User: The target is a peptidase M16 C-terminal domain-containing protein from unclassified Candidatus Rokubacteria.

Target sequence: MPNQRSNDAPALEVLSTILSGGRASRLYRDLVYQRQLALEAGGDYSYFSIDPNLFWFWATPMPGQTSETLETELSKHMERLKTEPVTDEELARAKNQIESAFVFQDDSVHRRAALLARFELIGGYELKDSFITKIRAVTAADLTRVAGAWFAPDRKSVGVLLPKAR

Starting minibinder: MKKPPFYIWAWFAANKDEPINDPEKVLREIIKEAAREFRERLKDDDDDDSERRKLLEFFAKFAEEDDDDDDDDDFEIQITTRNRNR

Predicted starting complex, target first:
């Protein structure tokens, strides 16, 4: 069981970075900058106290937009990833971004611990070098494969937090 | 009575080996993680957009108020799960 998570974790980290890892990511660029369907958006393959094996995204719709529109547009991005390989430029940018974040961020101790836990790395000696080596080895084909496995329609849950009228 | 100006939409999927048992709790954790990230962005004070600043301040408040605070009375949670019976 743990080894299956280790096999997919580097690809999931790269995929989440391409999709939602900053202002150059696909979801941010499309939903926030270009079409302004969302005021803000983010996401990750992440851990939290109740379910560490989630791929998740969030957005705050612009006023006047609906959750149905965001779900539809997000689904289009997910389906595209299943059939259209990411570009070499996107892949390289995501890897550079992950390596930079791992080495240079101000709160890097917390983020590095979270990333290492996601990869279930063994042996303290292999922590940094093994993580970076695994990230750099990710291919566009790896991303297509994990998108197909994780973005299946029957594994999707959608939550909406709505303000009450009164 | 303070109402947030925006609502939050989240999409999440589990791998095939681990179904989502309590999707409302998962949504709350997702919002908390997003809020923690955006609390750090508020320290940079990087906007001319008052609506984005209001949203980031709303996220920062969520990150400080934990699981079972009064602000839950200001929101309705709706979950649609497509885990499958087919």
């Amino acid at each position: 069981m743990p080894n299956q998570r280790s096999n997919d974790a580097p690809a999931l980290e790269v995929l989440s970075t391409i999709l939602s890892g900053g202002r150059a990511s696909r979801l941010y660029r499309d939903l926030v900058y270009q079409r302004q369907l969302a005021l803000e958006a983010g996401g990750d393959y992440s851990y939290f106290s109740i379910d560490p094996n989630l791929f998740w995204f969030w957005a705050t719709p612009m006023p006047g937009q609906t959750s149905e529109t965001l779900e539809t547009e997000l689904s289009k991005h997910m389906e595209r990833l299943k059939t259209e390989p990411v570009t070499d430029e996107e892949l390289a940018r995501a890897k550079n971004q992950i390596e930079s974040a791992f080495v240079f961020q101000d709160d890097s101790v917390h983020r590095r611990a979270a990333l290492l836990a996601r990869f279930e790395l063994i042996g303290g000696y292999e922590l940094k070098d093994s993580f970076i080596t695994k990230i750099r080895a990710v291919t566009a084909a790896d991303l297509t494969r994990v998108a197909g496995a994780w973005f299946a329609p029957d594994r999707k849950s959608v939550g909406v937090l709505l303000p009450k009228a009164r | 009575m303070k109402k947030p100006p925006f609502y939050i939409w989240a999409w999440f999927a589990a791998n095939k080996d681990e179904p989502i048992n309590d999707p409302e709790k998962v949504l709350r954790e997702i919002i908390k993680e997003a809020a923690r990230e955006f609390r750090e962005r508020l320290k940079d004070d990087d906007d001319d957009d008052s609506e984005r600043r209001k949203l980031l301040e709303f996220f920062a408040k969520f990150a400080e108020e934990d699981d079972d605070d009064d602000d839950d009375d200001d929101f309705e949670i709706q979950i649609t799960t497509r885990n499958r019976n087919r």

Model: Every structure and every effect on binding discussed here is a computed prediction, not a measurement.

User: The first design has leucine in place of Phe6 and aspartate in place of Leu27. Binder loop residue Phe6 rests on target Leu39 and Thr60, and Leu27, in the first helix, covers target Gly159. What happens?

Model: Predicted affinity falls sharply, and no reliable binding arrangement emerges. Burying aspartate's charge against the target's strand is probably costly, though losing the ring may matter too.

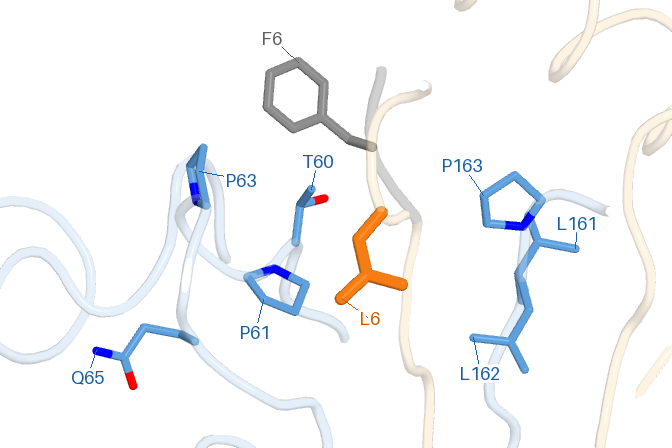
Leucine in place of Phe6 near target Thr60, Pro61 and Leu162, with the old side chain gray, the new one orange and target residues blue. Each close-up shows one of several predicted models, with close polar atoms joined by dashes; some don't hold up in repeat predictions, and the text doesn't count them.

User: What about glutamine in place of Glu18 and alanine in place of Val26? Loop residue Glu18 forms a salt bridge with target Arg5, and helical Val26 touches target Ile50 and Leu54.

Model: This design underperforms the starting one in silico. Gln18 lies against target Asn53 with no salt bridge, and Ala26 only grazes Ile50. Either the lost charge pair or the thinner hydrophobic contact could be responsible.

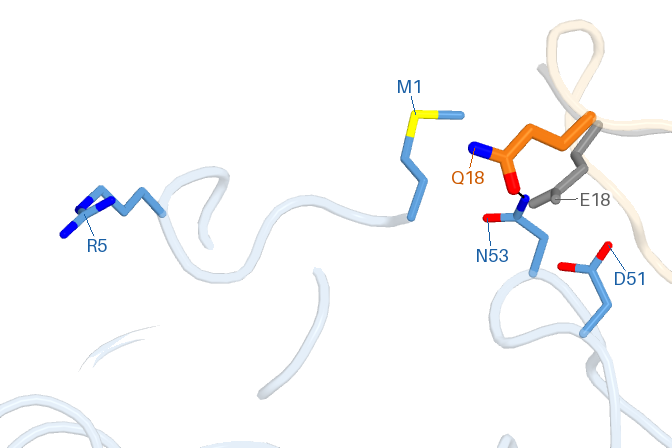
Glutamine in place of Glu18, with target Arg5 and Asn53.

User: And phenylalanine in place of both Arg52 and Leu55? These second-helix residues touch target Leu39, and Arg52 also pairs with target Glu40.

Model: Predicted affinity drops steeply, with no dependable model of the complex. Phenylalanine cannot replace the salt bridge, and the rigid rings may crowd this patch.

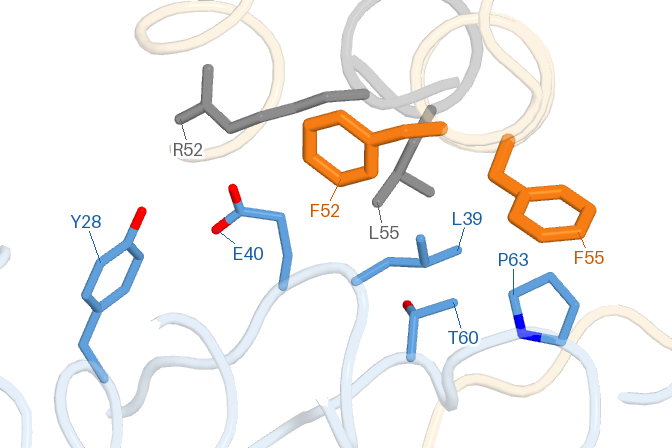
Phenylalanine in place of Arg52 and Leu55, near target Leu39 and Glu40.

User: Next is leucine in place of Phe62, with methionine in place of Ile79. Phe62 reaches target Leu161 from the second helix, while Ile79, in the second strand, brushes target Val158 and Gly159.

Model: Predicted affinity falls. Leu62 hardly reaches Leu161, and Met79 makes only faint contact with the target's strand. The smaller side chain at 62 plausibly leaves a gap that methionine does nothing to offset.

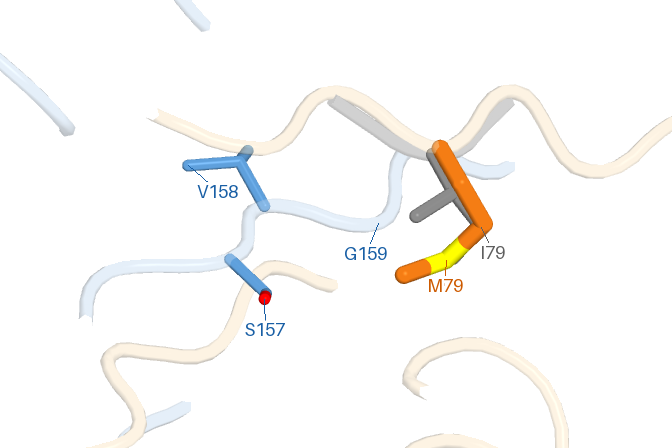
Methionine in place of Ile79, beside target Ser157, Val158 and Gly159.

User: How about glycine in place of Ala10 and asparagine in place of Phe75? In the first strand, Ala10 touches target Trp58 and makes a backbone hydrogen bond with target Gly159. Phe75, in the second, covers target Leu161 and Leu162.

Model: The design underperforms badly in silico, and its placement on the target is uncertain. Glycine tends to destabilize strands and asparagine removes a hydrophobic surface, so both may undermine the pairing with the target.

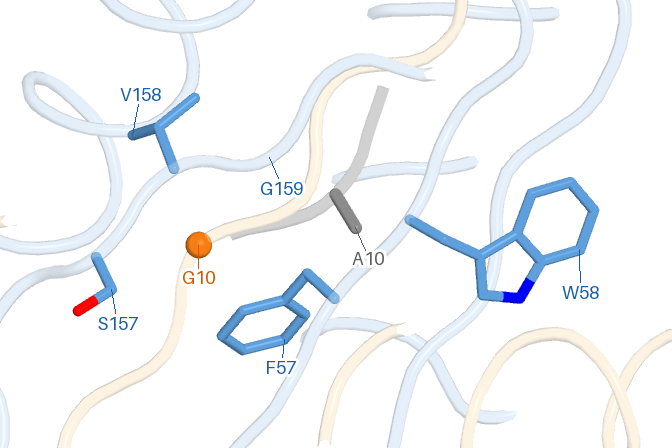
Glycine in place of Ala10, overlaid on the earlier pose near target Trp58 and Gly159.

User: What of tyrosine in place of Trp11 and serine in place of Arg82? Both sit in strands. Trp11 contacts target Phe57, Leu74, Phe151 and Lys156. Arg82 forms a salt bridge with target Glu71 but lies close to the positive Lys156.

Model: Predicted affinity rises, and this becomes the working design. Tyr11 keeps its backbone bond to target Phe57 and nestles among Phe55, Phe57, Leu74, Met78 and Lys156. Ser82 gives up the salt bridge but retains a backbone bond to Lys156. A better-fitting ring or relief of charge repulsion could explain the gain.

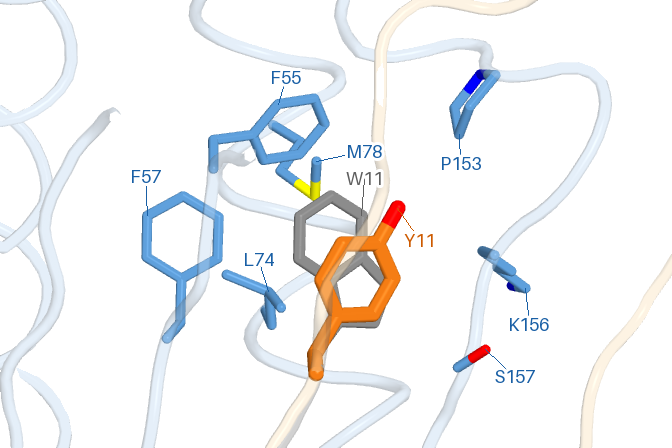
Tyrosine in place of Trp11, among target Phe55, Phe57, Leu74 and Met78.

User: Now take tyrosine in place of Ile20 and lysine in place of Arg52. Loop residue Ile20 touches target Leu54. Arg52 lies along target Leu39 and Glu40, bonding to the former's backbone and the latter's charge.

Model: It underperforms the working design in silico. Tyr20 adds contact with target Pro52, but Lys52 keeps only the salt bridge. Arginine's broad, hydrogen-bonding tip may supply something that charge alone cannot.

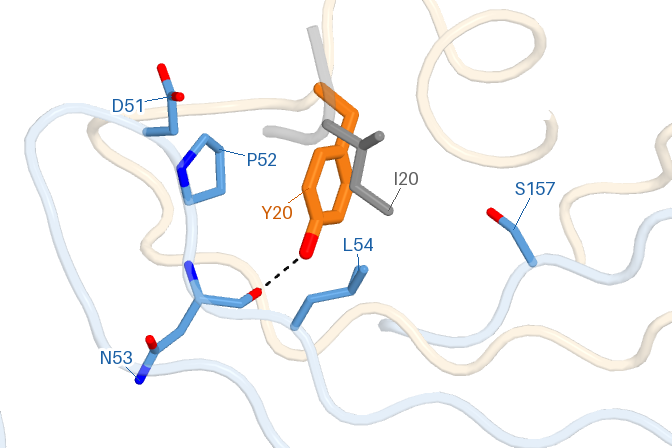
Tyrosine in place of Ile20, near target Pro52 and Leu54.

User: What about leucine in place of Tyr7 and proline in place of Ala13? Their first-strand backbones pair with target Leu161 and Phe55, respectively. Tyr7 also touches target Leu162 and Pro163, and Ala13 meets Pro153 and Lys156.

Model: Predicted affinity falls a long way. The binder shifts, bringing Leu7 to target Ala59, Ser67 and Leu70, and Pro13 to Asn53 and Trp150. Proline has no backbone NH to donate, which may help push the strand out of register.

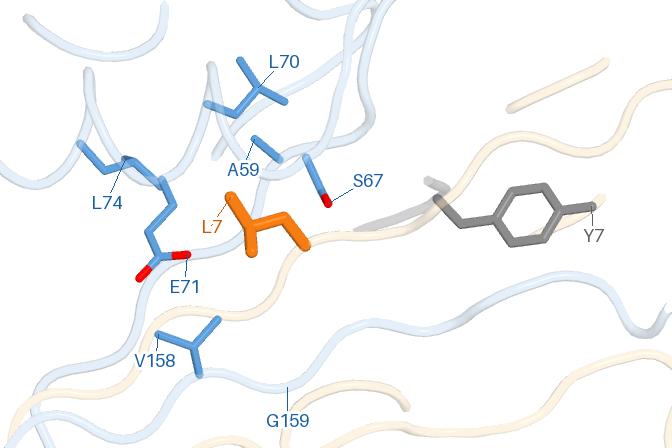
Leucine in place of Tyr7 near target Ala59, Ser67 and Leu70, with the old binder overlaid on the new pose.

User: And tyrosine in place of both Phe12 and Asn83? Strand residue Phe12 sits against target Trp56 and Ser157, with a backbone bond to the latter. Asn83 just skims target Asp154 and Arg155.

Model: There is a large drop in predicted affinity. The binder moves, leaving Tyr12 on target Leu54 without that backbone bond, and Tyr83 on Arg155. The added hydroxyl at 12 may be hard to accommodate, though the mutations cannot be separated.

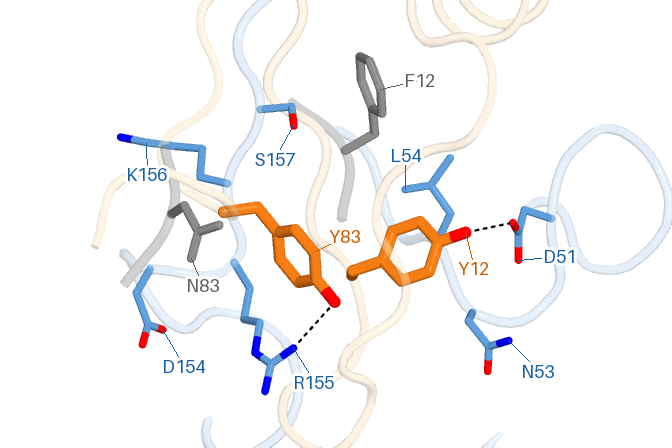
Tyrosine in place of Phe12 and Asn83 near target Leu54 and Arg155, with the old binder overlaid on the new pose.

User: Next comes aspartate in place of Asn15, with leucine in place of Ile77. Loop residue Asn15 touches target Trp150, and strand residue Ile77 touches target Leu161.

Model: In silico, this underperforms by a wide margin. The pose changes and Asp15 has no lasting contact, though Leu77 still meets Leu161. A charge may suit the tryptophan surface poorly, and leucine favors strands less than isoleucine does.

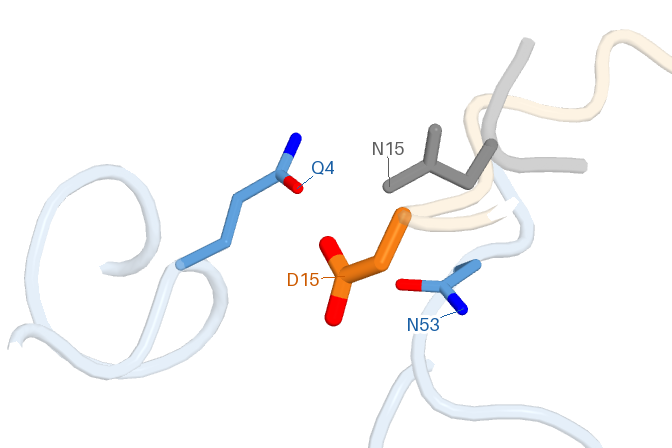
Aspartate in place of Asn15 with target Gln4 and Asn53, the old binder overlaid on the new pose.

User: What happens with leucine in place of Phe62 and lysine in place of Phe75? Both binder rings lean on target Leu161.

Model: Predicted affinity plunges. Leu62 scarcely touches Leu161, Lys75 only brushes target Lys164, and binder Ile8 loses its side-chain contact with Leu161 too. The hydrophobic cluster around that leucine seems to come apart.

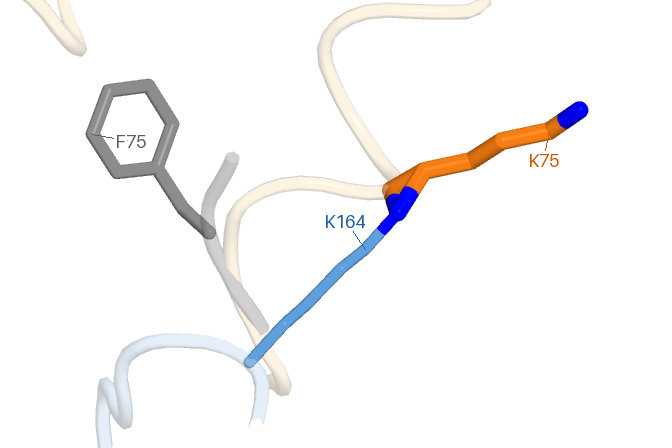
Lysine in place of Phe75 near target Lys164, with the old binder overlaid on the new pose.

User: How about histidine in place of Asn21 and valine in place of Ile30? Loop residue Asn21 grazes target Asp51, and helical Ile30 rests on target Trp56 and Trp58.

Model: The design underperforms in silico. His21 remains marginal, while Val30 touches target Phe48 and Trp56 but not Trp58. Isoleucine's shape may fit this aromatic surface better.

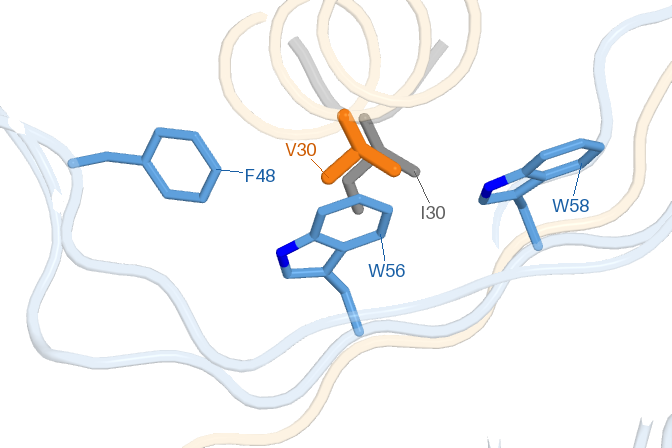
Valine in place of Ile30, with target Phe48, Trp56 and Trp58.

User: And tyrosine in place of Phe62, with aspartate in place of Ser82? Phe62 contacts target Leu161, and Ser82 lies against target Lys156, bonded to its backbone.

Model: Predicted affinity goes down. Tyr62 has no stable target contact, and Asp82 keeps only the backbone bond, forming no salt bridge with the lysine. Together with the leucine variants, this suggests that position 62 prefers a large, wholly nonpolar side chain.

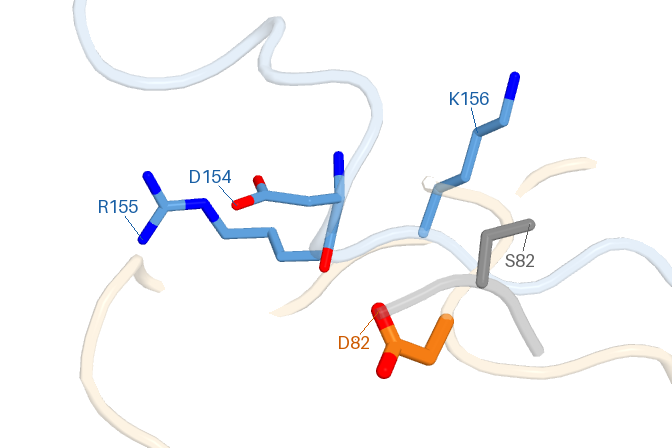
Aspartate in place of Ser82, beside target Asp154, Arg155 and Lys156.

User: What about alanine in place of Ile8 and isoleucine in place of Trp9? In the first strand, Ile8 touches target Trp58, Thr60 and Leu161. Trp9 spans target Ser67, Leu70, Glu71, Leu74 and Val158.

Model: Here predicted affinity declines. Both backbones stay paired with the target, but Ala8 loses its side-chain contacts. Ile9 picks up target Ala59 and Val160 while missing Ser67 and Leu74. The smaller residues probably fill the site less well.

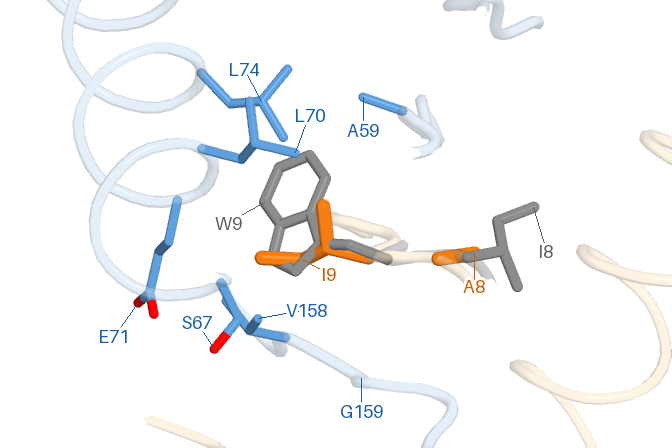
Alanine in place of Ile8 and isoleucine in place of Trp9, near target Ala59, Leu70 and Val158.

User: Now consider glutamine in place of Glu37 and arginine in place of Glu76. Helical Glu37 touches target Trp58, while strand residue Glu76 has only a backbone bond to target Leu162.

Model: This outperforms the working design in silico and replaces it. Gln37 hydrogen-bonds to target Trp58 and the backbone of Gly43. Arg76 keeps its strand pairing, stretches along target Leu162 and Lys164, and bonds to the backbone of Pro163. Both new side chains can donate hydrogen bonds where glutamate cannot, so either may contribute.

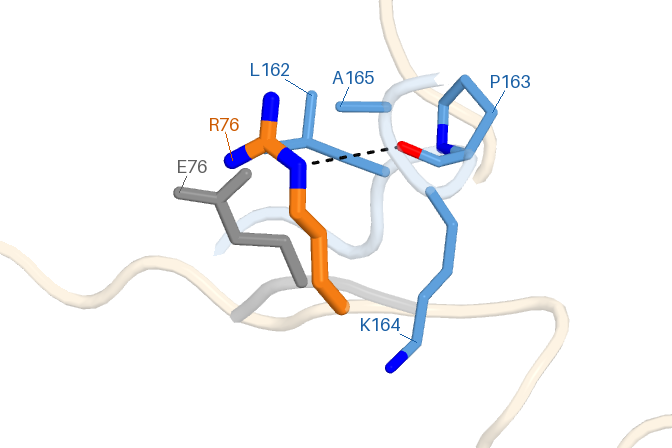
Arginine in place of Glu76, alongside target Leu162, Pro163 and Lys164.

User: What of alanine in place of Ile8 with tyrosine in place of Phe12? Ile8 now touches target Leu161, and Phe12 still meets target Trp56 and Ser157.

Model: Predicted affinity falls heavily. Ala8 retains only its backbone bond, and binder Trp9 loses a hydrogen bond to target Ser67. Tyr12 makes the same contacts as phenylalanine, so the contacts leave the size of the drop unexplained.

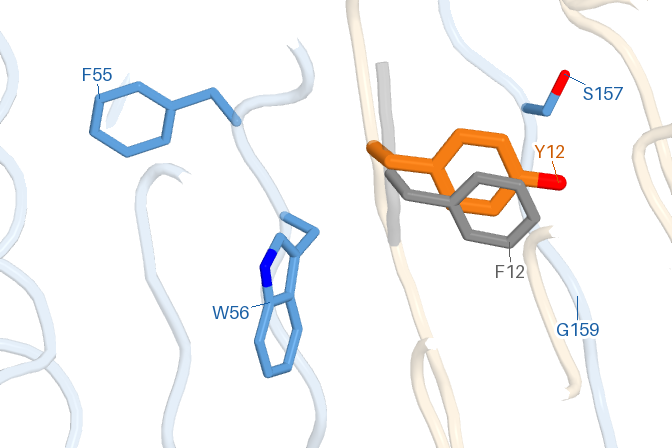
Tyrosine in place of Phe12, near target Trp56 and Ser157.

User: And leucine in place of Tyr7 with proline in place of Ala14? Tyr7 pairs with target Leu161 and covers Leu162 and Pro163. Loop residue Ala14 lightly touches target Pro52, Asn53, Leu54 and Pro153.

Model: The design greatly underperforms in silico. Leu7 keeps its backbone bond but now faces target Trp58, while Pro14 meets Pro52 and Trp150 and bonds to Arg155. Binder Ile8 and Trp9 lose their backbone bonds to target Leu161 and Ala59, suggesting that the strand has slipped.

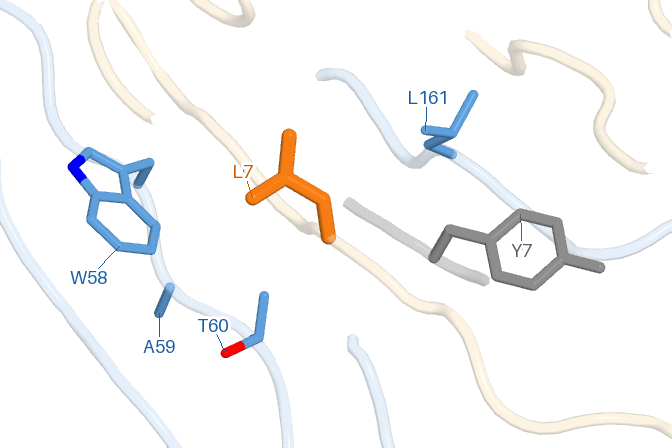
Leucine in place of Tyr7 near target Trp58 and Leu161, with the old binder overlaid on the new pose.

User: What about leucine in place of Ile30 and glutamine in place of the binder's Glu40? Both are in the first helix, where Ile30 touches target Phe48 and Trp56, and Glu40 hydrogen-bonds to target Gln105.

Model: Predicted affinity is much lower. Leu30 keeps its neighbors and adds target Leu54, but Gln40 has no persistent contact. The lost hydrogen bond or the altered branching at 30 may contribute, though neither clearly accounts for so large a fall.

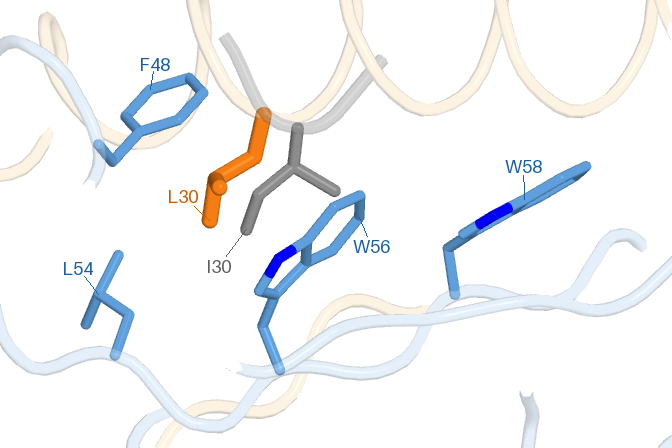
Leucine in place of Ile30, among target Phe48, Leu54, Trp56 and Trp58.

User: Which design is best overall, and what does this target want?

Model: The best carries Tyr11, Gln37, Arg76 and Ser82. It far outperforms the starting design in silico, and its interface is confidently predicted.

Final sequence: MKKPPFYIWAYFAANKDEPINDPEKVLREIIKEAARQFRERLKDDDDDDSERRKLLEFFAKFAEEDDDDDDDDDFRIQITTSNRNR

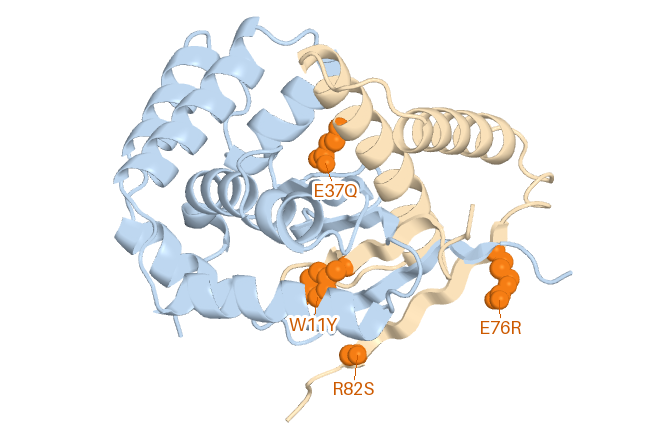
The whole final complex, with the target pale blue, the binder pale orange and side chains that differ from the start as orange spheres.

Because mutations came in pairs, individual preferences remain inferences. The predictions favor a binder that extends the target's sheet: binder residues 7 to 13 pair with target strands Phe55 to Ala59 and Ser157 to Leu161, while the second binder strand runs along target Lys156 to Leu162.

On the first strand, they favor aromatic Tyr7, Trp9, Tyr11 and Phe12, with branched Ile8. Binder Phe62, Phe75 and Ile77 give target Leu161 hydrophobic cover, and Ile30 suits target Phe48 and Trp56. Around this core, they favor binder Glu18 and Arg52 for salt bridges to target Arg5 and Glu40, hydrogen-bond donors at 37 and 76, glutamate at 40 facing target Gln105, and a small neutral residue at 82.

The predictions argue against glycine or proline in or beside the first strand, shrinking the hydrophobic side chains, adding a hydroxyl to the rings at 12 or 62, and putting polar or charged residues at 27 or 75.